Scientist: The target is bacterial maltose O-acetyltransferase: MNNATEPSEIRNLLSQITATEIDESVAVFTPLYINYGKHTKIGKNVFINFDCVFLDFGGITIEDNVLIAPKVSLLTEGHPIEPENRHALIPKPIHIKKNAWIGAGATILQGVTIGENAVVASGAVVSKDVPDNTVVGGIPAKIIKTI
The starting minibinder is: SSEEEAEELEEEFERRLQELKAAVEDELEAAADDDDDGDGEFSEETVEELRRVAQDAFRDAEIQFRAALRHGGGEPVLRRLFGRLRDMVRRILV

Structure prediction before any mutation:
Amino acid sequence: MNNATEPSEIRNLLSQITATEIDESVAVFTPLYINYGKHTKIGKNVFINFDCVFLDFGGITIEDNVLIAPKVSLLTEGHPIEPENRHALIPKPIHIKKNAWIGAGATILQGVTIGENAVVASGAVVSKDVPDNTVVGGIPAKIIKTI
Amino acid sequence: SSEEEAEELEEEFERRLQELKAAVEDELEAAADDDDDGDGEFSEETVEELRRVAQDAFRDAEIQFRAALRHGGGEPVLRRLFGRLRDMVRRILV
């Protein structure tokens, strides 16, 4: 996929990687790094810019009309806080609802739902659900305003 | 030539980005003028927060679009992306 230059070829390879049908309206600007692939679902009219990382073992759902800026990390995998258990992997799904906009360099942590029409500002680290129609930012991300 | 066509497309989108920036600044200036009328909904702190959020949104849109432009997205894809980024920035102003 990351060596392909034609949009239809990129979508076809992404379809094979995810074992899903990728709509013709989806645009992916490579490189895109997907750990497993088969736990990622991508809706219609989704834009994914370059250098994104999907650690999708816990499941990634990207609904219709989502915009994903460069260098976004969707990380469904985490580790326990206790040092004696730190080797374990804790997968939890990420769900990005319709029309959300994920800003450049943002990190979405395991188990987070990004609400419809929400905006995640550049560089934010999102560790909690984001309500619908909300702009969040910062590290950790906090609500800035409603839209 | 294809190099000239790509250069013209880049110049067109640079102009459109500057137009969007100017539109954002005009909306922010208009919001500030309304606050001078003593309207309680548009306090000085609210106008400053709107300014910060809107300017950050424009910067994010600019970053995302310029990245797509540099990676050689086709004209139809670039036009669709620009329109969606512009519309999202405008929604934040409202």

Colleague: All structures and binding changes here are computed by a model that scores predicted interfaces, not measured.

Scientist: What do L81F and M88S do to the binder?

Colleague: They make it far less likely to bind, by the model. In helix 3, L81 rests against target F47, and M88 against target W101. The variant has no reliable placement, so I can only infer that crowding one aromatic ring or uncovering the other is costly.

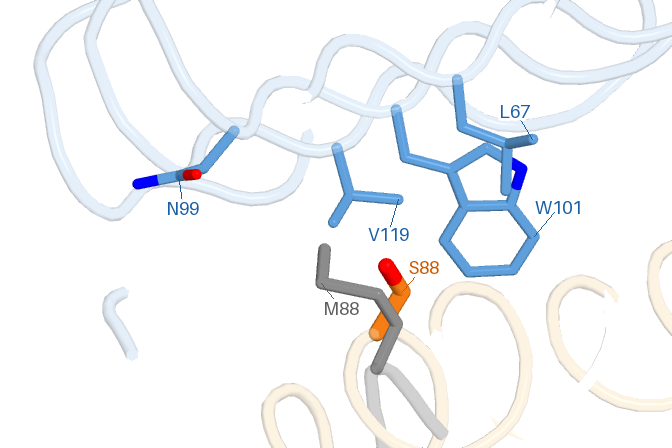
M88S near target L67, W101 and V119, with the old side chain gray, the new one orange and the target's residues blue. In every panel, a dashed line is a polar contact in that particular model; the description keeps to bonds found in a majority of the models.

Scientist: And A67Q with R84M?

Colleague: That pair is superior by the score and becomes the current lead. Q67, in helix 2, keeps alanine's contact with target F50. M84 gives up arginine's hydrogen bonds to the target backbone at N45 and N65 but still touches F47, N65 and L67, a largely greasy patch that may suit methionine. The binder also shifts, bringing its F42 and L50 against target K145, so neither replacement can take sole credit.

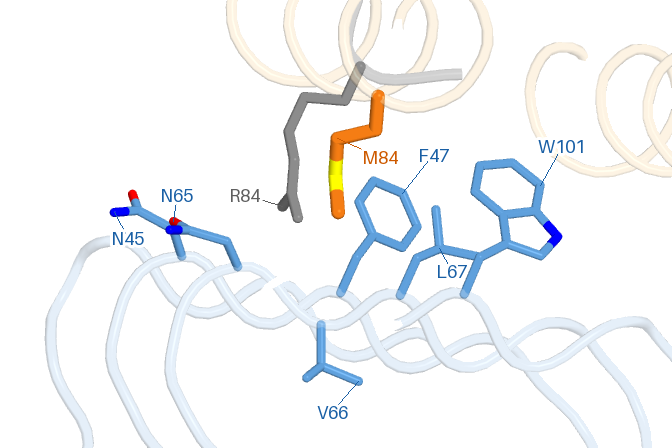
R84M with target N45, F47, N65 and L67.

Scientist: How about A68G and L85M?

Colleague: The result is far inferior by the score. Binder A68 meets target F29, and L85 meets W101; glycine and methionine only graze those rings. Binder M88 also loses target V119. Looser nonpolar contact is a plausible cause, and glycine may unsettle helix 2.

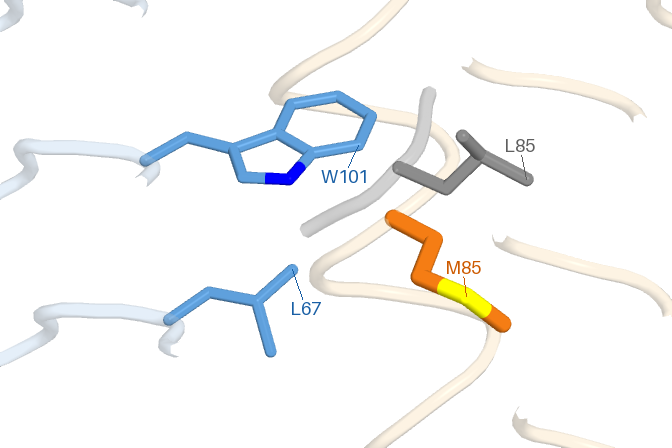
L85M beside target L67 and W101.

Scientist: Suppose the step is V53G with L81A?

Colleague: Binding becomes much less likely, by the model. V53, in helix 2, brushes target V119, A121 and I144, while L81 covers F47. Both replacements strip away nonpolar surface, which may be why the model cannot settle on a complex.

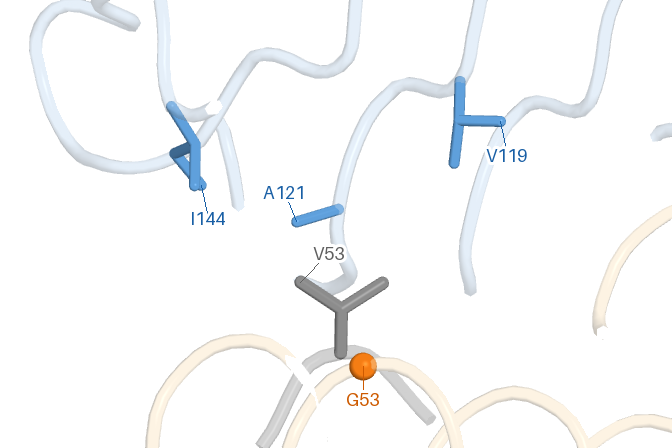
V53G near target V119, A121 and I144.

Scientist: What comes of D56K, L85M and R91L?

Colleague: By the score, a greatly inferior design. Binder D56 lies against target S122 and L85 against W101, while R91 hydrogen-bonds to the target backbone at N99. Lysine reverses a charge and leucine cannot make that bond, but without a trustworthy structure I cannot separate the effects.

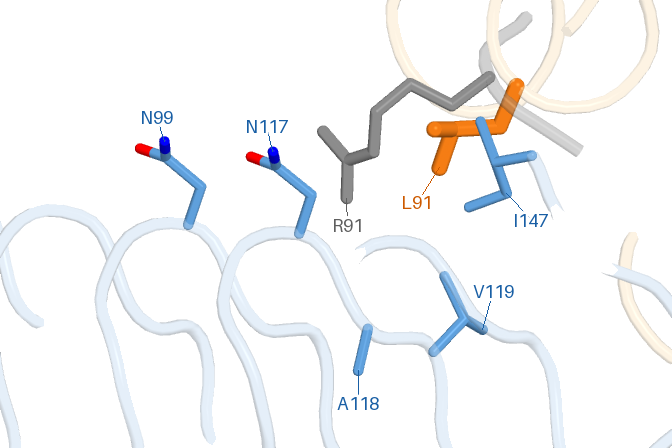
R91L laid onto the earlier design's pose, near target N99, N117, V119 and I147.

Scientist: Take D56N, R80M and M84T.

Colleague: By the model, this variant is far less likely to bind, and its position is uncertain. Beyond neutralizing D56 beside target S122, it removes binder R80's hydrogen bond to the target backbone at S25. Short, polar threonine may also cover target F47 and L67 less well than M84 does.

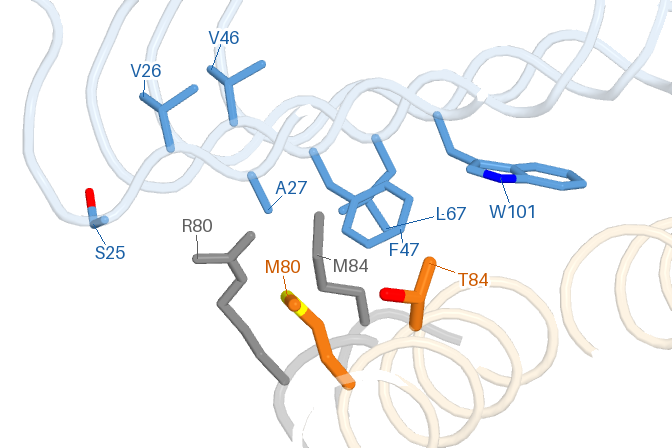
M84T and R80M with target S25, F47, L67 and W101.

Scientist: And E41D with F42K?

Colleague: They are inferior by the score, by a wide margin. In this binder loop, E41 skims target K145 and T146, and F42 leans on K145. A lysine facing another lysine could repel it, though no dependable structure emerges to show that.

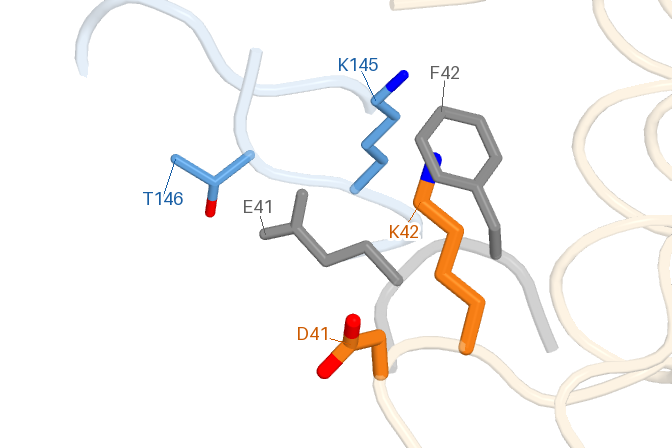
F42K and E41D near target K145 and T146.

Scientist: What about F42L, R80E and V94N?

Colleague: The model rates binding as much less likely and cannot place the binder with confidence. F42 and the terminal V94 both neighbor target K145, the latter only lightly. Glutamate at 80 cannot donate arginine's hydrogen bond to target S25, and it puts a negative charge beside F47. Any of these changes could contribute.

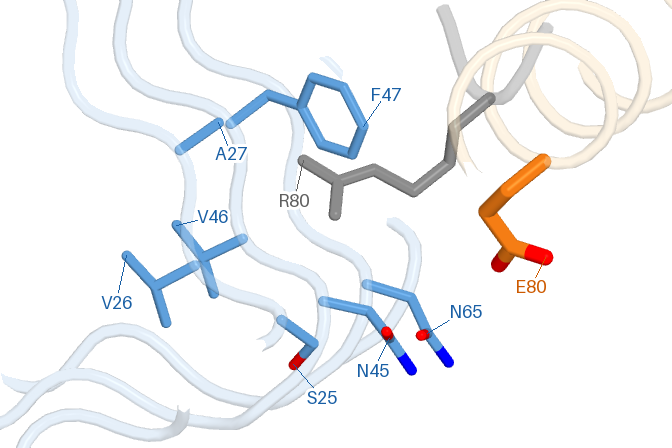
R80E near target S25, N45 and F47.

Scientist: How do E45Q and V94S fare?

Colleague: The design is more likely to bind, by the model, and both are carried forward. Binder position 45, in helix 2, stays clear of lasting contact either way. Where V94 only brushes target K145, S94 hydrogen-bonds to it through its own backbone. A small polar residue may suit the exposed chain end, although losing the charge at 45 could matter too.

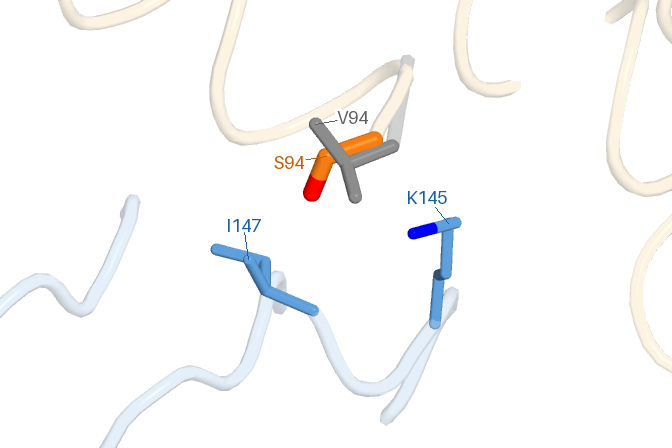
V94S beside target K145 and I147.

Scientist: What happens with R80L and L81F?

Colleague: The variant falls far below the current lead by the score, with no credible arrangement. Binder R80 now hydrogen-bonds to the target backbone at N45, which a leucine side chain cannot do. F81 again features in a loss, hinting that the space against target F47 is too tight for a ring.

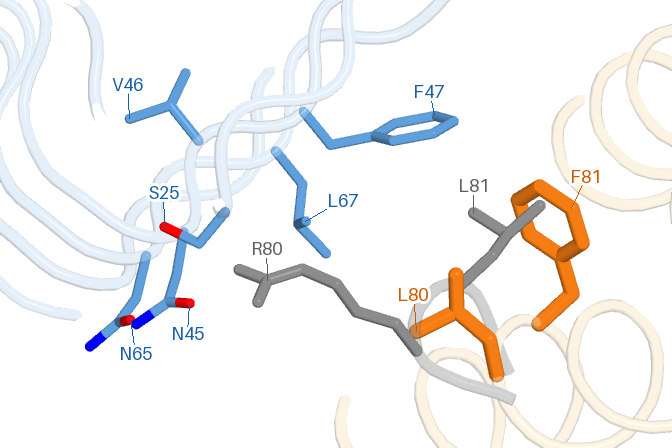
R80L and L81F near target N45, F47 and L67.

Scientist: And A68V with L85Y?

Colleague: Those leave it far less likely to bind, by the model. Binder A68 and L85 already reach target F29 and W101, so larger side chains may simply not fit. That is inference, since the predicted complex is unreliable.

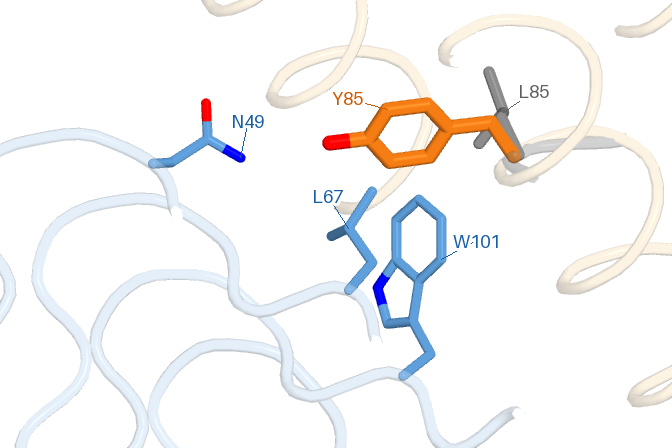
L85Y laid onto the earlier design's pose, near target N49, L67 and W101.

Scientist: Consider I63V, V77F and R91E.

Colleague: By the score they are markedly inferior, and no clear binding mode remains. Valine shortens the binder's reach toward target F50, and phenylalanine adds bulk against F47. Glutamate cannot replace R91's hydrogen bonds to the target backbone at N99 and N117, and its charge may sit poorly by I147.

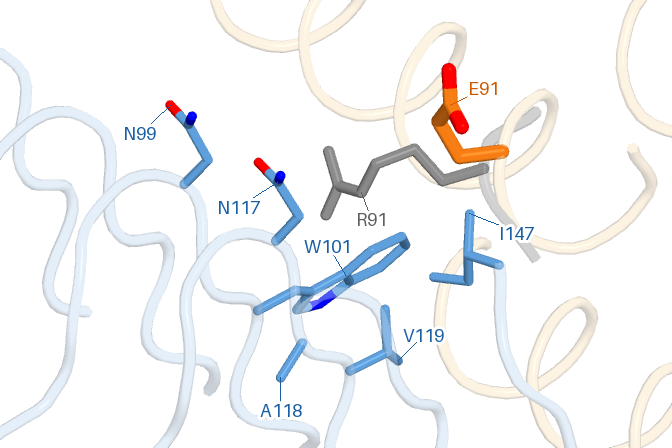
R91E near target N99, N117, V119 and I147.

Scientist: What do Q64F, V77I and R91V give?

Colleague: A design that is superior by the score, and so the new current lead. In helix 2, Q64 hydrogen-bonds to target N49 and touches P70; F64 instead nestles among target A27, F29 and F47, a natural setting for an aromatic ring. I77 touches F47 more lightly than valine does. V91 trades arginine's hydrogen bonds for contact with target V119 and N133, and its backbone bonds to K145. Better nonpolar fit may explain the gain, but no replacement is isolated.

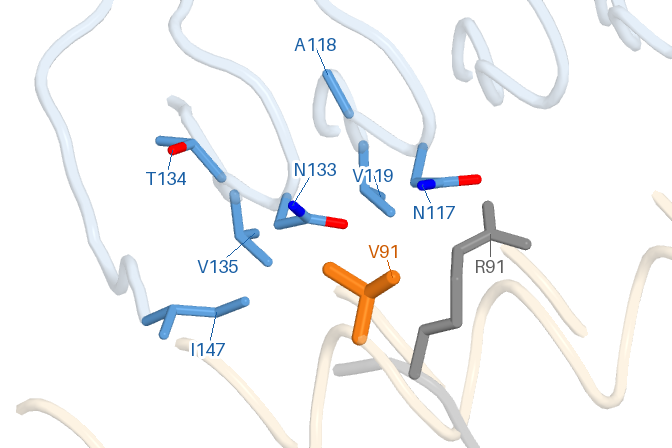
R91V with target N117, V119, N133 and I147.

Scientist: How about D56L, I63Y and F64W?

Colleague: Together they are much less likely to bind, by the model, which finds no convincing placement. Along helix 2, leucine removes the charge next to target S122, tyrosine enlarges the side chain against F50, and tryptophan may overfill F64's niche between target F29 and F47.

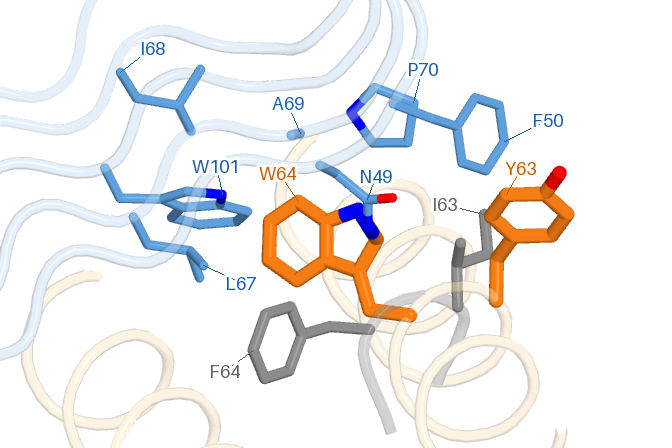
F64W and I63Y near target N49, F50, P70 and W101.

Scientist: And E49I, F64V and A68L?

Colleague: The score ranks that variant as far inferior, and its geometry is unresolved. Binder E49 touches target I144, so isoleucine looks reasonable there. However, valine probably cannot span the surface F64 covers, and L68 may crowd target F29, which alanine just grazes.

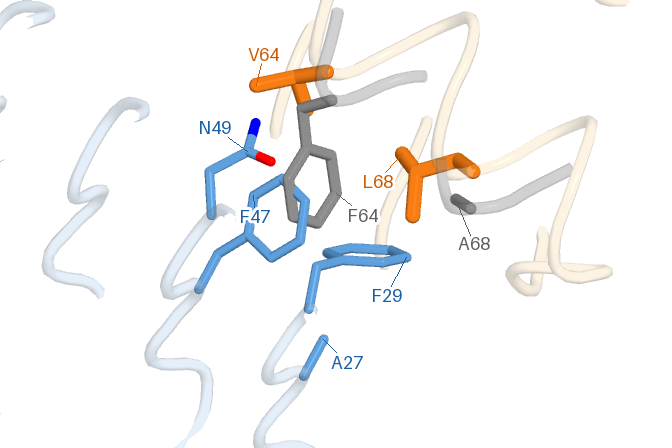
F64V and A68L near target A27, F29 and F47.

Scientist: What follows from E29D, G73Q and R80T?

Colleague: Binding is more likely, by the model, and all three join the current lead. Binder position 29, in helix 1, makes no lasting contact before or after. Q73, in helix 3, reaches target P7, which glycine does not. T80 loses arginine's hydrogen bond to target S25 but stays against N45 and F47, while binder L81 gains contact with F47 and M84 with W101. The compact threonine may let the helix seat more closely. Evidently arginine is dispensable in this combination, so its lost bond is a doubtful explanation for the earlier setbacks.

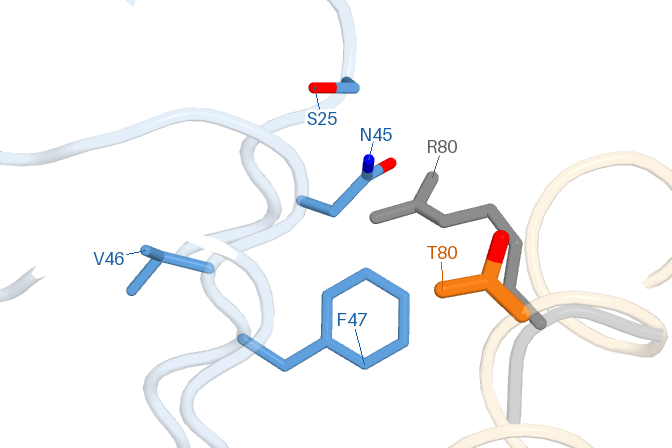
R80T with target S25, N45 and F47.

Scientist: What about E7R, F42E and P76R?

Colleague: They are about level by the score, so the current lead stays. Binder position 7 remains outside the interface. E42 swaps phenylalanine's contact with target K145 for a salt bridge, but binder V91 and S94 each lose a hydrogen bond to that residue. Unlike proline, R76 reaches the target, bonding to the S25 backbone while approaching the like-charged R11. Gains and costs may cancel.

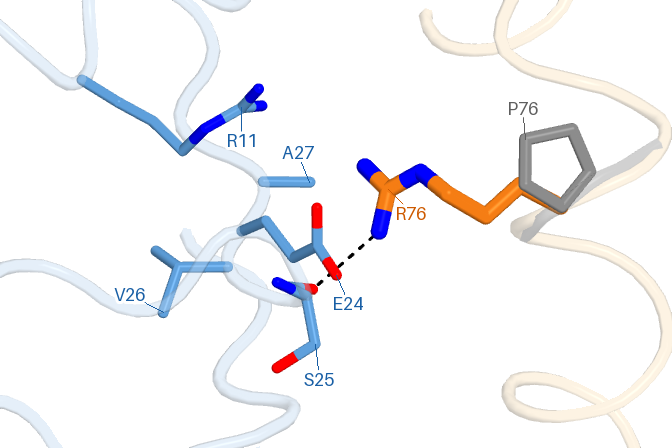
P76R near target R11, E24 and S25.

Scientist: And F64I, Q67V and L81I?

Colleague: That step is far less likely to bind, by the model. I64 keeps target F47 and N49 but leaves A27 and F29 for L67, A69 and P70. Binder V67 keeps target F50 yet also loses F29, while I81 still meets F47. Binder D60 loses its hydrogen bond to target W101 as well. Uncovering F29 may be part of the cost, and these branched side chains also favor helices less.

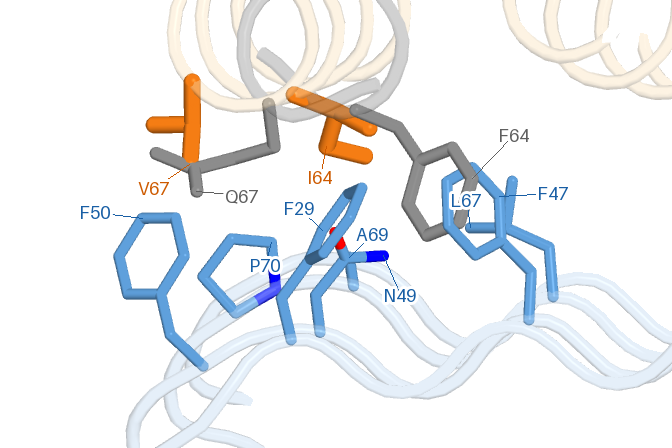
F64I and Q67V with target F29, F47, F50 and P70.

Scientist: Which design comes out best overall?

Colleague: The one carrying E29D, E45Q, Q64F, A67Q, G73Q, V77I, R80T, R84M, R91V and V94S. By the model it is far more likely to bind than the start, with a confidently predicted interface.
Its sequence is: SSEEEAEELEEEFERRLQELKAAVEDELDAAADDDDDGDGEFSEQTVEELRRVAQDAFRDAEIFFRQALRHGQGEPILRTLFGMLRDMVRVILS

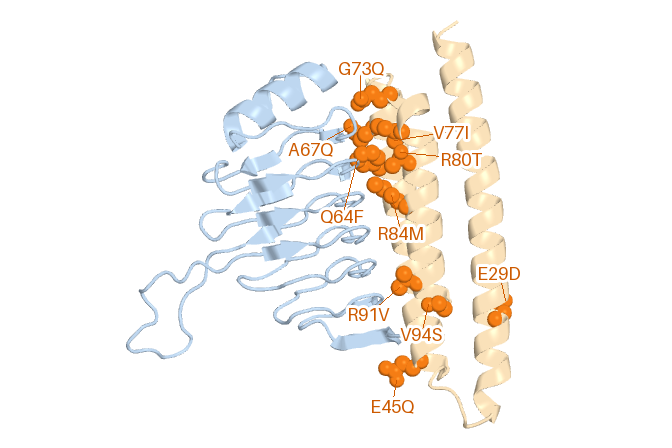
The whole final complex, with the target pale blue, the binder pale orange and side chains that differ from the start as orange spheres.

Scientist: So what does this target want from a binder?

Colleague: The predictions favor snug, mostly nonpolar cover for its aromatic residues, supplied by helices 2 and 3. Binder F64, I77, T80, L81 and M84 surround target F47; I63, F64 and Q67 cover F29 and F50; and A57, M84, L85 and M88 meet W101, with D60 adding a hydrogen bond. Near the target's tail, they favor nonpolar L50, V53 and V91, a small polar S94, and phenylalanine or perhaps glutamate at 42 facing K145.

They disfavor swapping out F64, L81 or L85, resizing A68, putting glycine at helical contacts, or setting a lysine opposite target K145. Since the replacements all come in groups, each of these preferences is an inference.